The target is CDP-paratose 2-epimerase from Chloroflexota.

Target sequence: MNSQTLVNSPLEKSFNFFANAGNLDRITPPWLRFKIITKTPIMMSRGTEIQYRLKIHRVPVSWTSEIALWEPPVRFVDRQLAGPFKYWNHLHQLSEDGAGRTLITDQVEYRVPFGKFAHSIFVGNDLLKIFEFRNQEVEKILS

Starting minibinder sequence: MSEEEEAQEIYDRLRDKLMKKHPEFFESDDDEVFDRLAKEVYRDFGKMMRDLEREVERRRRAR

Backbone model:
């Protein structure tokens, strides 16, 4: 899954927004009931683990992510250590557009558990809606 | 009705049954409740998903 948005904010300011884990709530759709469990503030670096809870199709789940790569101000990777997917790897890339704006690219590799229909039930259009909400909020905040 | 639409319908029914079986887990936002009950609920959820796959396949073969 790939998603992009362009924000009216310089590169370093844009990256620093994502470097504050407390900001994740602001860009996560409200219907997911997202809650960070790990005590804040969280020091972001390679190896940092973040535990949170959310509801996927009304089912409460716990999720633990690890920051597998931390390369400010241009990229980081979070991957699932424990959670609802067989695997989940989320690459965040930030680049300047030459006009003082930042292009934010999200690349997600994932696999759902269970059988052939699990993807259509849990992920189908939902992941697109989640990243559409995220992009709209990030554009507002970093304008 | 596509197989995907059938699977969604069956999932919704089975999820509702799971919620009725485990009302405390699904009605609470308490972390202690989650930690105490999640293993049992997820075991039932896994069984539910296997039952779903068998039911969709059964309906396909009966066509």
């Amino acid at each position: 899954m790939n998603s992009q948005t362009l924000v009216n904010s310089p590169l370093e300011k844009s990256f620093n927004f994502f470097a504050n884990a407390g900001n994740l709530d602001r860009i996560t759709p409200p219907w997911l009931r997202f809650k960070i469990i790990t005590k804040t503030p969280i020091m972001m670096s390679r190896g940092t683990e973040i535990q949170y809870r959310l509801k996927i199709h009304r089912v409460p789940v716990s999720w633990t992510s690890e920051i597998a790569l931390w390369e400010p101000p241009v990229r980081f990777v979070d991957r699932q250590l424990a959670g609802p997917f067989k695997y989940w790897n989320h690459l965040h890339q930030l680049s300047e557009d030459g006009a003082g704006r930042t292009l934010i690219t999200d690349q997600v590799e994932y696999r759902v558990p269970f059988g052939k229909f699990a993807h259509s039930i849990f992920v189908g259009n939902d992941l697109l809606k989640i990243f559409e909400f995220r992009n709209q909020e990030v554009e507002k905040i970093l304008s | 009705m596509s197989e995907e639409e059938e699977a969604q319908e069956i999932y919704d029914r089975l999820r509702d049954k799971l919620m009725k079986k485990h009302p405390e887990f699904f009605e609470s936002d308490d972390d202690e409740v989650f930690d105490r009950l999640a293993k049992e609920v997820y075991r039932d959820f896994g069984k539910m998903m296997r039952d779903l796959e068998r039911e969709v396949e059964r309906r396909r073969r009966a066509r």

All structures and effects described here are model-based predictions, and none has been tested in the laboratory.

Can Phe45→Leu, in the binder's third helix, be regarded as beneficial for engaging the target? No, it is predicted to be detrimental. In the template, the best design so far, the phenylalanine rests against the target's Phe114 and Phe122, whereas leucine only grazes target Val59. A smaller side chain probably cannot fill this aromatic patch, and the starting design remains the template.

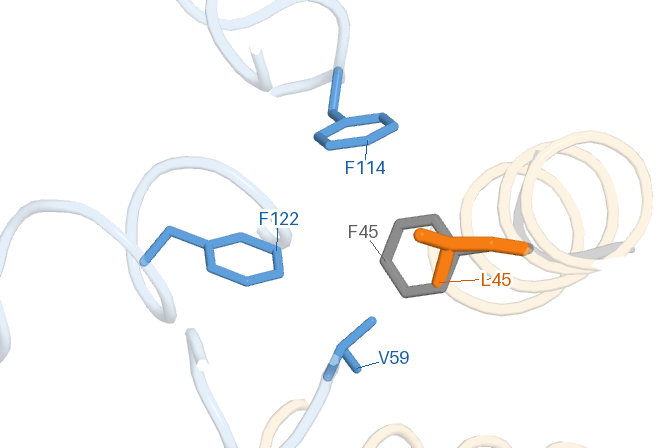
Phe45→Leu beside target Val59, Phe114 and Phe122, with the old side chain in gray, the new one in orange and target residues in blue. Throughout, dashed lines are the polar contacts of just the one model drawn; the discussion ignores those that don't recur across predictions.

Does Met49→Tyr, one turn along that helix, make the design a weaker binder? Yes, it is predicted to be weaker. Methionine nestles among the target's Phe114, Ala118 and Phe122; tyrosine keeps Phe114 but trades the others for His119. The binder's Phe45 and Leu52 lose contacts too, suggesting that the rigid ring disturbs the surrounding packing.

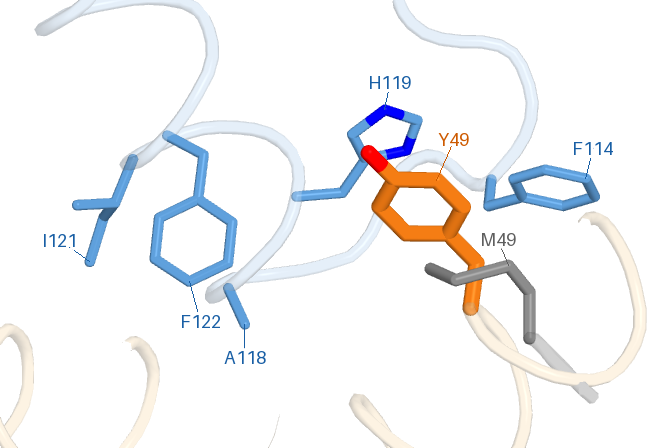
Met49→Tyr with target Phe114, Ala118, His119, Ile121 and Phe122.

What is the binding consequence of Met49→Leu? Predicted binding is reduced. Leucine still touches the target's Phe114 and Phe122 but misses Ala118, and neighbouring binder residues change partners, with Phe45 leaving Phe114 and Leu52 leaving Phe117. Hydrophobicity alone seems insufficient here, and methionine's flexible, unbranched chain may simply fit better.

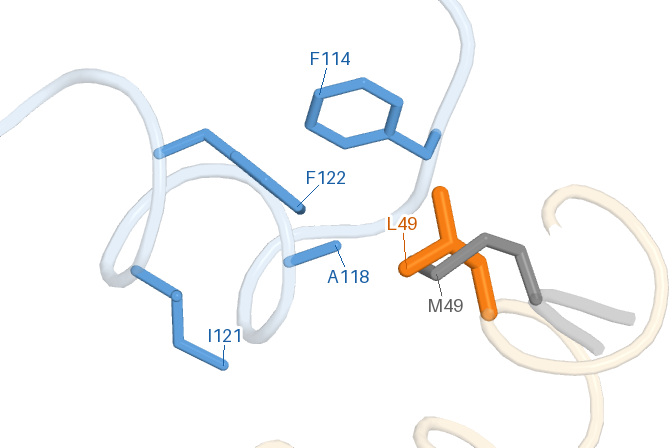
Met49→Leu with target Phe114, Ala118, Ile121 and Phe122.

Is binding diminished in the Phe34→Arg/Phe45→Tyr/Met49→Ile variant? Yes, it is predicted to fall sharply, and the model finds no reliable bound arrangement. In the template, Phe34 of the third helix lies across the target's strand residues Arg53, Pro60, Val61 and Ser62. Arginine there could repel Arg53, while the other mutations alter the packing against target Phe114 and Phe122, but their separate effects are unknown.

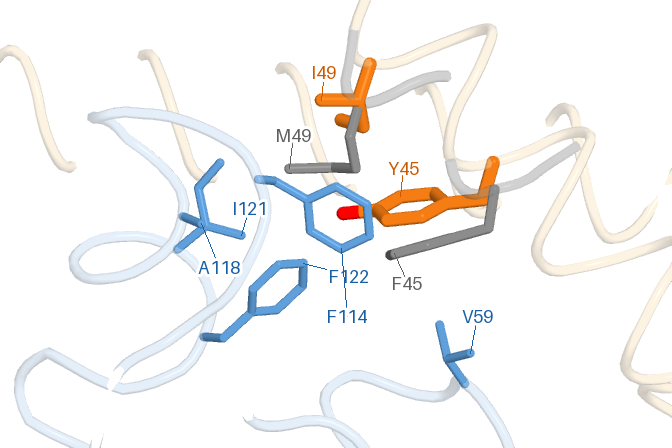
Phe45→Tyr/Met49→Ile with target Val59, Phe114, Ala118, Ile121 and Phe122.

Does binding rise after Tyr11→Phe/Phe34→Gln/Phe45→Tyr? No, it is predicted to drop steeply. Position 11, in the binder's first helix, keeps the target's His57 and Phe122 but loses Ile121. Gln34 retains only target Pro60, and Tyr45 exchanges Phe114 and Phe122 for Val59. Packing thins at several places at once, so no single mutation can be blamed.

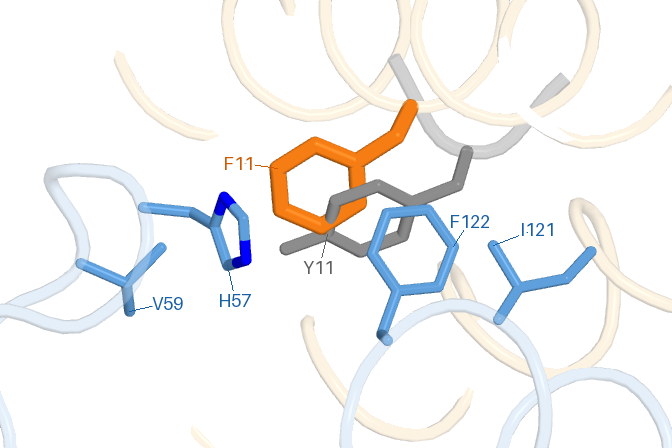
Tyr11→Phe with target His57, Val59, Ile121 and Phe122.

Can Phe34→His on its own be considered beneficial? No, the model predicts that it is detrimental. Histidine stays against the target's Arg53 and forms a hydrogen bond to Ser62, but gives up Pro60 and Val61. The new polar contact apparently does not repay the loss of a larger, more hydrophobic ring.

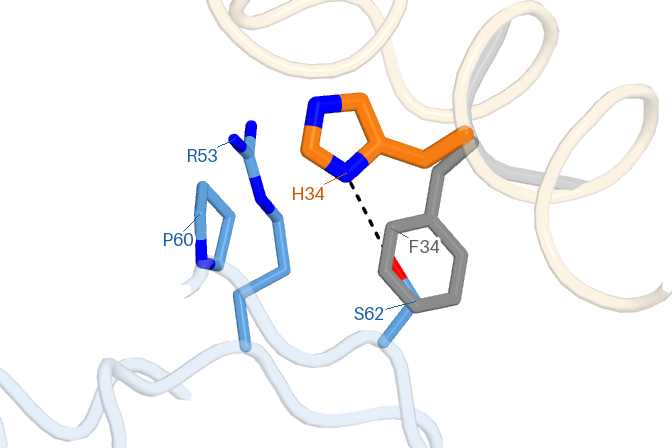
Phe34→His with target Arg53, Pro60 and Ser62.

Does Glu4→Lys/Tyr11→Ala/Phe34→His make for a weaker binder? Yes, a far weaker one in the prediction, with no dependable docking position. His34 alone cost less, so the first-helix mutations probably add to the damage. Alanine removes the ring that touched the target's His57, Ile121 and Phe122, and lysine reverses a charge beside target Ser120.

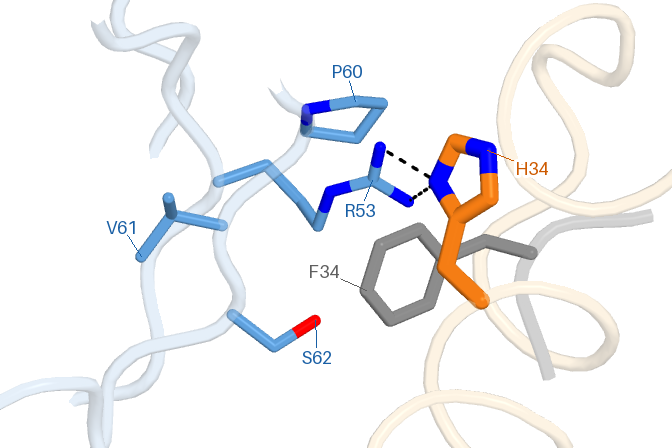
Phe34→His with target Arg53, Pro60, Val61 and Ser62.

What does Ala7→Pro mean for binding? The model predicts reduced binding. Alanine sits against the target's Phe117, while proline meets Ile121 instead, and the binder's Glu3 and Glu4 lose touch with target Phe117 and Ser120. Proline lacks the backbone NH needed for helical hydrogen bonding, so it may distort the start of the first helix.

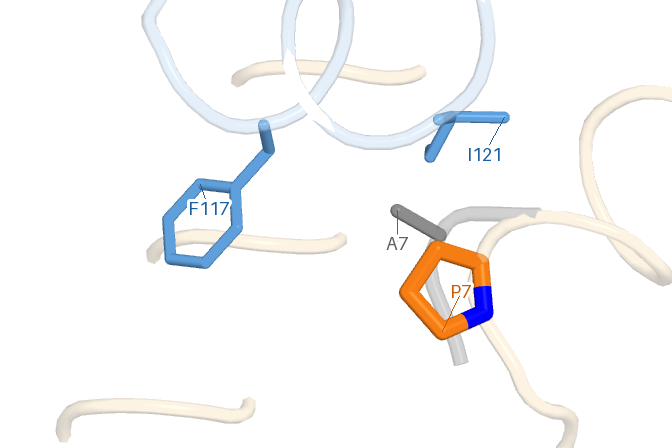
Ala7→Pro with target Phe117 and Ile121.

Is binding diminished by Ala7→Leu/Gly46→Ile/Leu52→Met? Yes, it is predicted to be diminished. Leu7 adds the target's Ile121 to its Phe117 contact, Ile46 settles against Phe114, which glycine only brushed, and Met52 keeps Phe117 and Ile121. However, the binder's Glu3 and Glu4 disengage, and its Asp16 loses a salt bridge to target Arg58. The added bulk may push the first helix out of place.

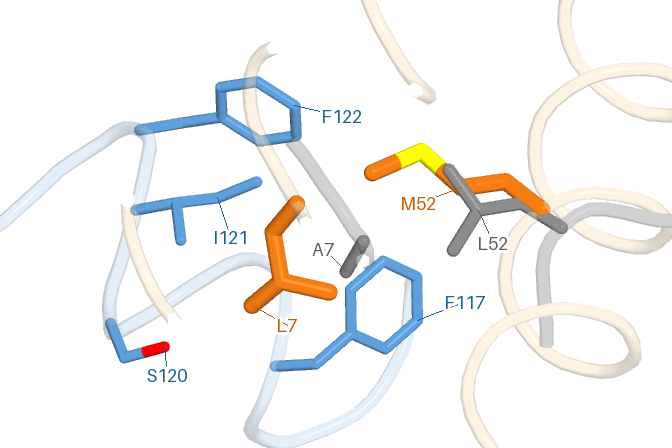
Leu52→Met/Ala7→Leu with target Phe117, Ser120, Ile121 and Phe122.

Does binding rise with Ala7→Leu/Tyr11→Phe/Phe34→His? No, computed binding falls. Leu7 moves from the target's Phe117 to Ile121, Phe11 loses Ile121, and His34 again gives up Pro60 and Val61. The binder's Glu3, Glu4 and Asp16 lose the same contacts as in the previous round, which also had Leu7. Still, His34 is unfavourable by itself and could account for the decline.

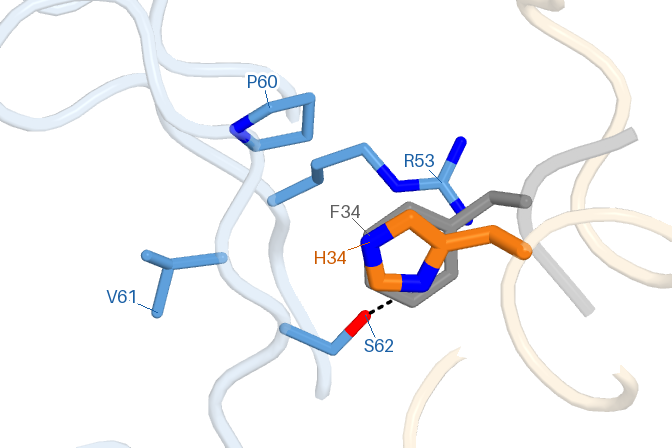
Phe34→His with target Arg53, Pro60, Val61 and Ser62.

Can Arg15→Gly, in the first helix, be regarded as beneficial? No, it is predicted to be severely detrimental, leaving no trustworthy model of the complex. The binder's arginine lies against Arg58 in a target loop, despite their shared positive charge. Glycine removes that repulsion, but it also removes the packing and tends to destabilise helices, which probably matters more.

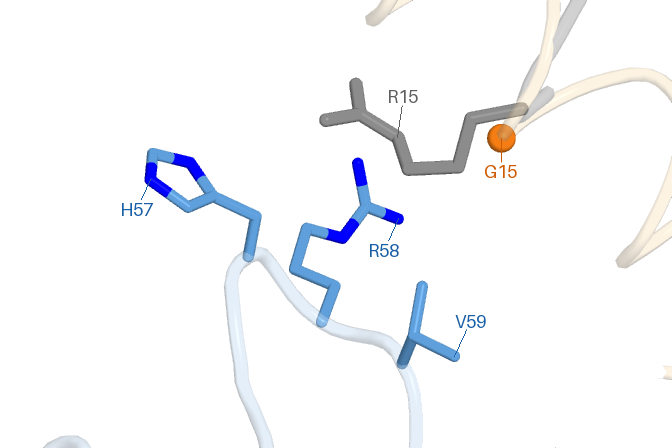
Arg15→Gly with target His57, Arg58 and Val59.

Does Arg15→Leu make this design a weaker binder? No, it is predicted to make a stronger one, and it becomes the new template. Leucine preserves the contact with the target's Arg58 and extends it to Val59, while the binder's Tyr11 gains a hydrogen bond to the backbone of target His57. Binder residues Met19 and Glu53 give up some contacts. Taken with the glycine round, this suggests that the benefit comes from removing the like charge while keeping a helix-friendly side chain that can pack.

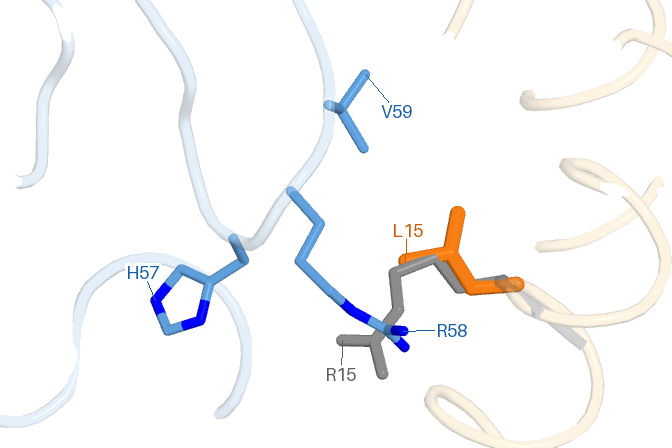
Arg15→Leu with target His57, Arg58 and Val59.

What is the consequence of Asp12→Glu, a turn earlier in the same helix? Predicted binding is essentially unaltered. Either acid forms a salt bridge with the target's Arg58, so the charge seems to matter more than the side chain's length. The template keeps Asp12.

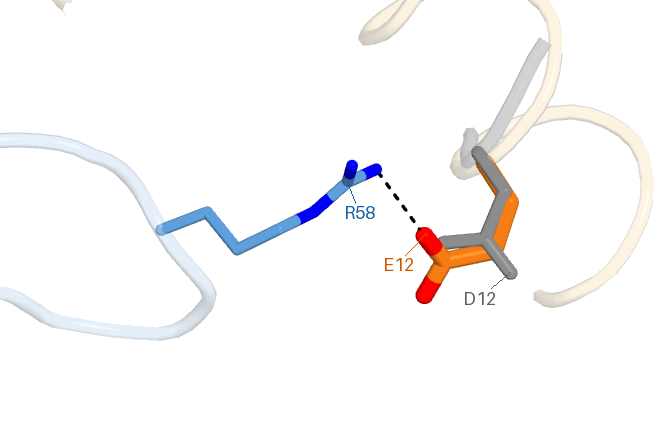
Asp12→Glu with target Arg58.

Is binding diminished in the Phe25→Ile/Phe26→Leu/Val56→Glu variant? Yes, greatly so in the prediction, which cannot place the binder with any certainty. In the template, Phe25 and Phe26 of the second helix together cover the target's Val59 and Pro60, and Val56 of the third touches target Phe117. Shrinking the rings and putting a charge beside a hydrophobic partner could each hurt, but this round cannot separate them.

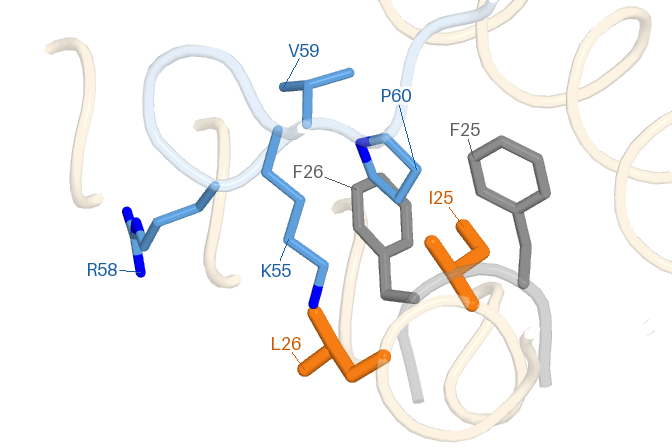
Phe26→Leu/Phe25→Ile with target Lys55, Arg58, Val59 and Pro60.

Does binding rise after Glu3→Asp/Phe34→Tyr/Tyr42→Asn? No, it is predicted to stay about flat, and the template is unchanged. Asp3 still touches the target's Phe117. Tyr34 keeps the packing that phenylalanine had and adds a hydrogen bond to the backbone of target Ser62. Asn42, in the third helix, loses tyrosine's hydrogen bond to the backbone of target Pro60, and the binder's Tyr11 loses its bond to His57. Gains and losses may cancel, or each may be small.

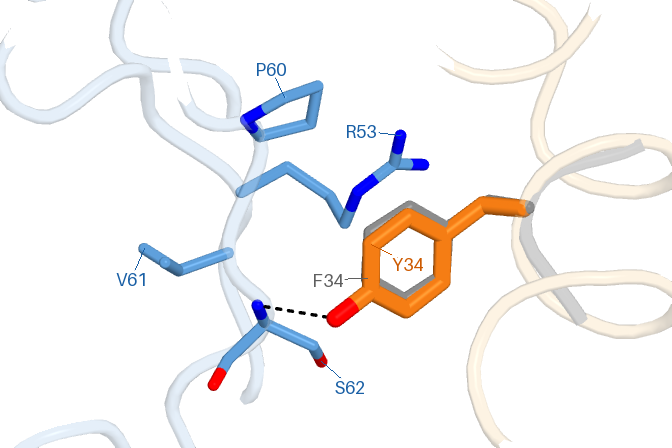
Phe34→Tyr with target Arg53, Pro60, Val61 and Ser62.

Can Glu3→Leu/Tyr11→Ile/Phe34→Tyr be counted as beneficial? No, it is predicted to be highly detrimental. Tyr34 makes the same contacts as in the previous round, and Leu3 stays on the target's Phe117. Ile11 keeps target Ile121 and Phe122 but cannot hydrogen-bond to the His57 backbone, and the binder's Leu52 comes away from Phe117 and Ile121. That bond also went missing in the previous round, so the loss of the ring at position 11 is a likelier cause, though it is not isolated.

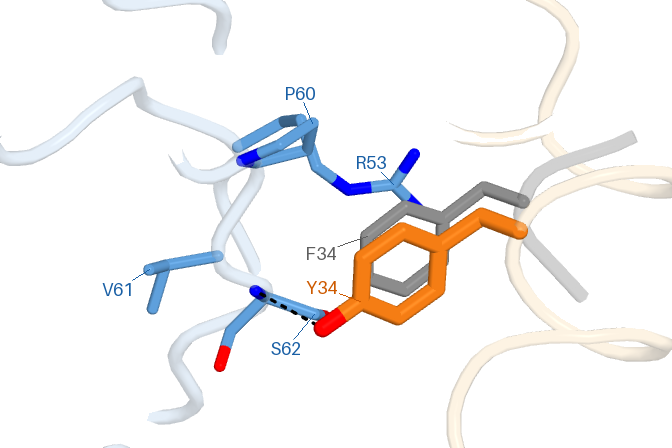
Phe34→Tyr beside target Arg53, Pro60, Val61 and Ser62.

Does Met19→Glu/Glu40→Pro/Gly46→Ala make the design a weaker binder? No, the model predicts a stronger one, and all three mutations enter the template. In the first helix, Met19 only skimmed the target's Arg58, whereas glutamate forms a salt bridge with it. In the third, position 40 has no lasting target contact before or after, and Ala46, like glycine, just brushes target Phe114. The binder's Tyr11 and Phe45 also gain packing against target His57 and Val59, respectively. The salt bridge is a plausible contributor, as is alanine's preference for helices, but the credit cannot be divided, and the contacts reveal no role for the proline.

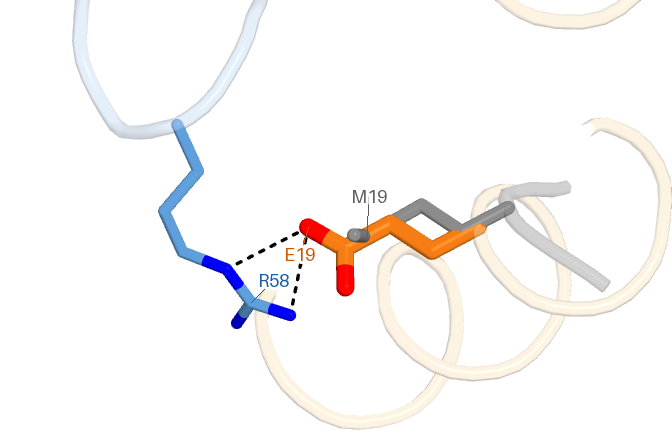
Met19→Glu with target Arg58.

What does Phe25→Arg do to binding? Predicted binding is greatly reduced, so the template stands. Phenylalanine packs against the target's Pro60, while arginine instead hydrogen-bonds to its backbone, and the binder's Tyr42 loses its own bond there. A charged side chain appears to be a poor substitute for a nonpolar face against the proline ring.

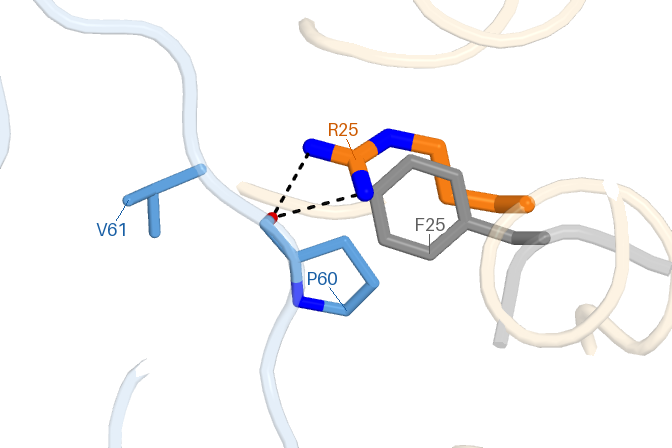
Phe25→Arg with target Pro60 and Val61.

The best design overall carries Arg15→Leu/Met19→Glu/Glu40→Pro/Gly46→Ala. It is predicted to bind far better than the starting design, with a confidently modelled interface.

Final sequence: MSEEEEAQEIYDRLLDKLEKKHPEFFESDDDEVFDRLAKPVYRDFAKMMRDLEREVERRRRAR

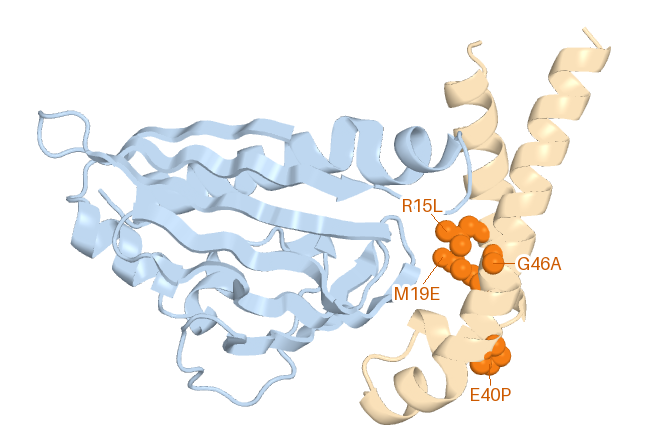
The final complex, with the target in pale blue, the binder in pale orange and the side chains that differ from the start as orange spheres.

What, then, does this target want from a binder? The predictions favour well-fitted hydrophobic side chains on its patch of Phe114, Phe117, Ala118, Ile121 and Phe122. The binder covers this with Phe45 and Met49, supported by a small Ala7, Leu52 and Val56, while its Tyr11 links the patch to target His57. The target's strand surface around Pro60 appears to want aromatic rings: the binder's Phe25 and Phe26, and phenylalanine or possibly tyrosine at 34.

Around the target's Arg58, the predictions favour leucine at binder position 15, flanked by acids at 12, 16 and 19. The binder's Asp31 and Asp35 likewise pair with target Arg53. The models argue against arginine or glycine at binder position 15, proline at 7, arginine at 25, histidine at 34, leucine at 45, and leucine or tyrosine at 49. Above all, they disfavour giving up hydrophobic packing in exchange for a hydrogen bond.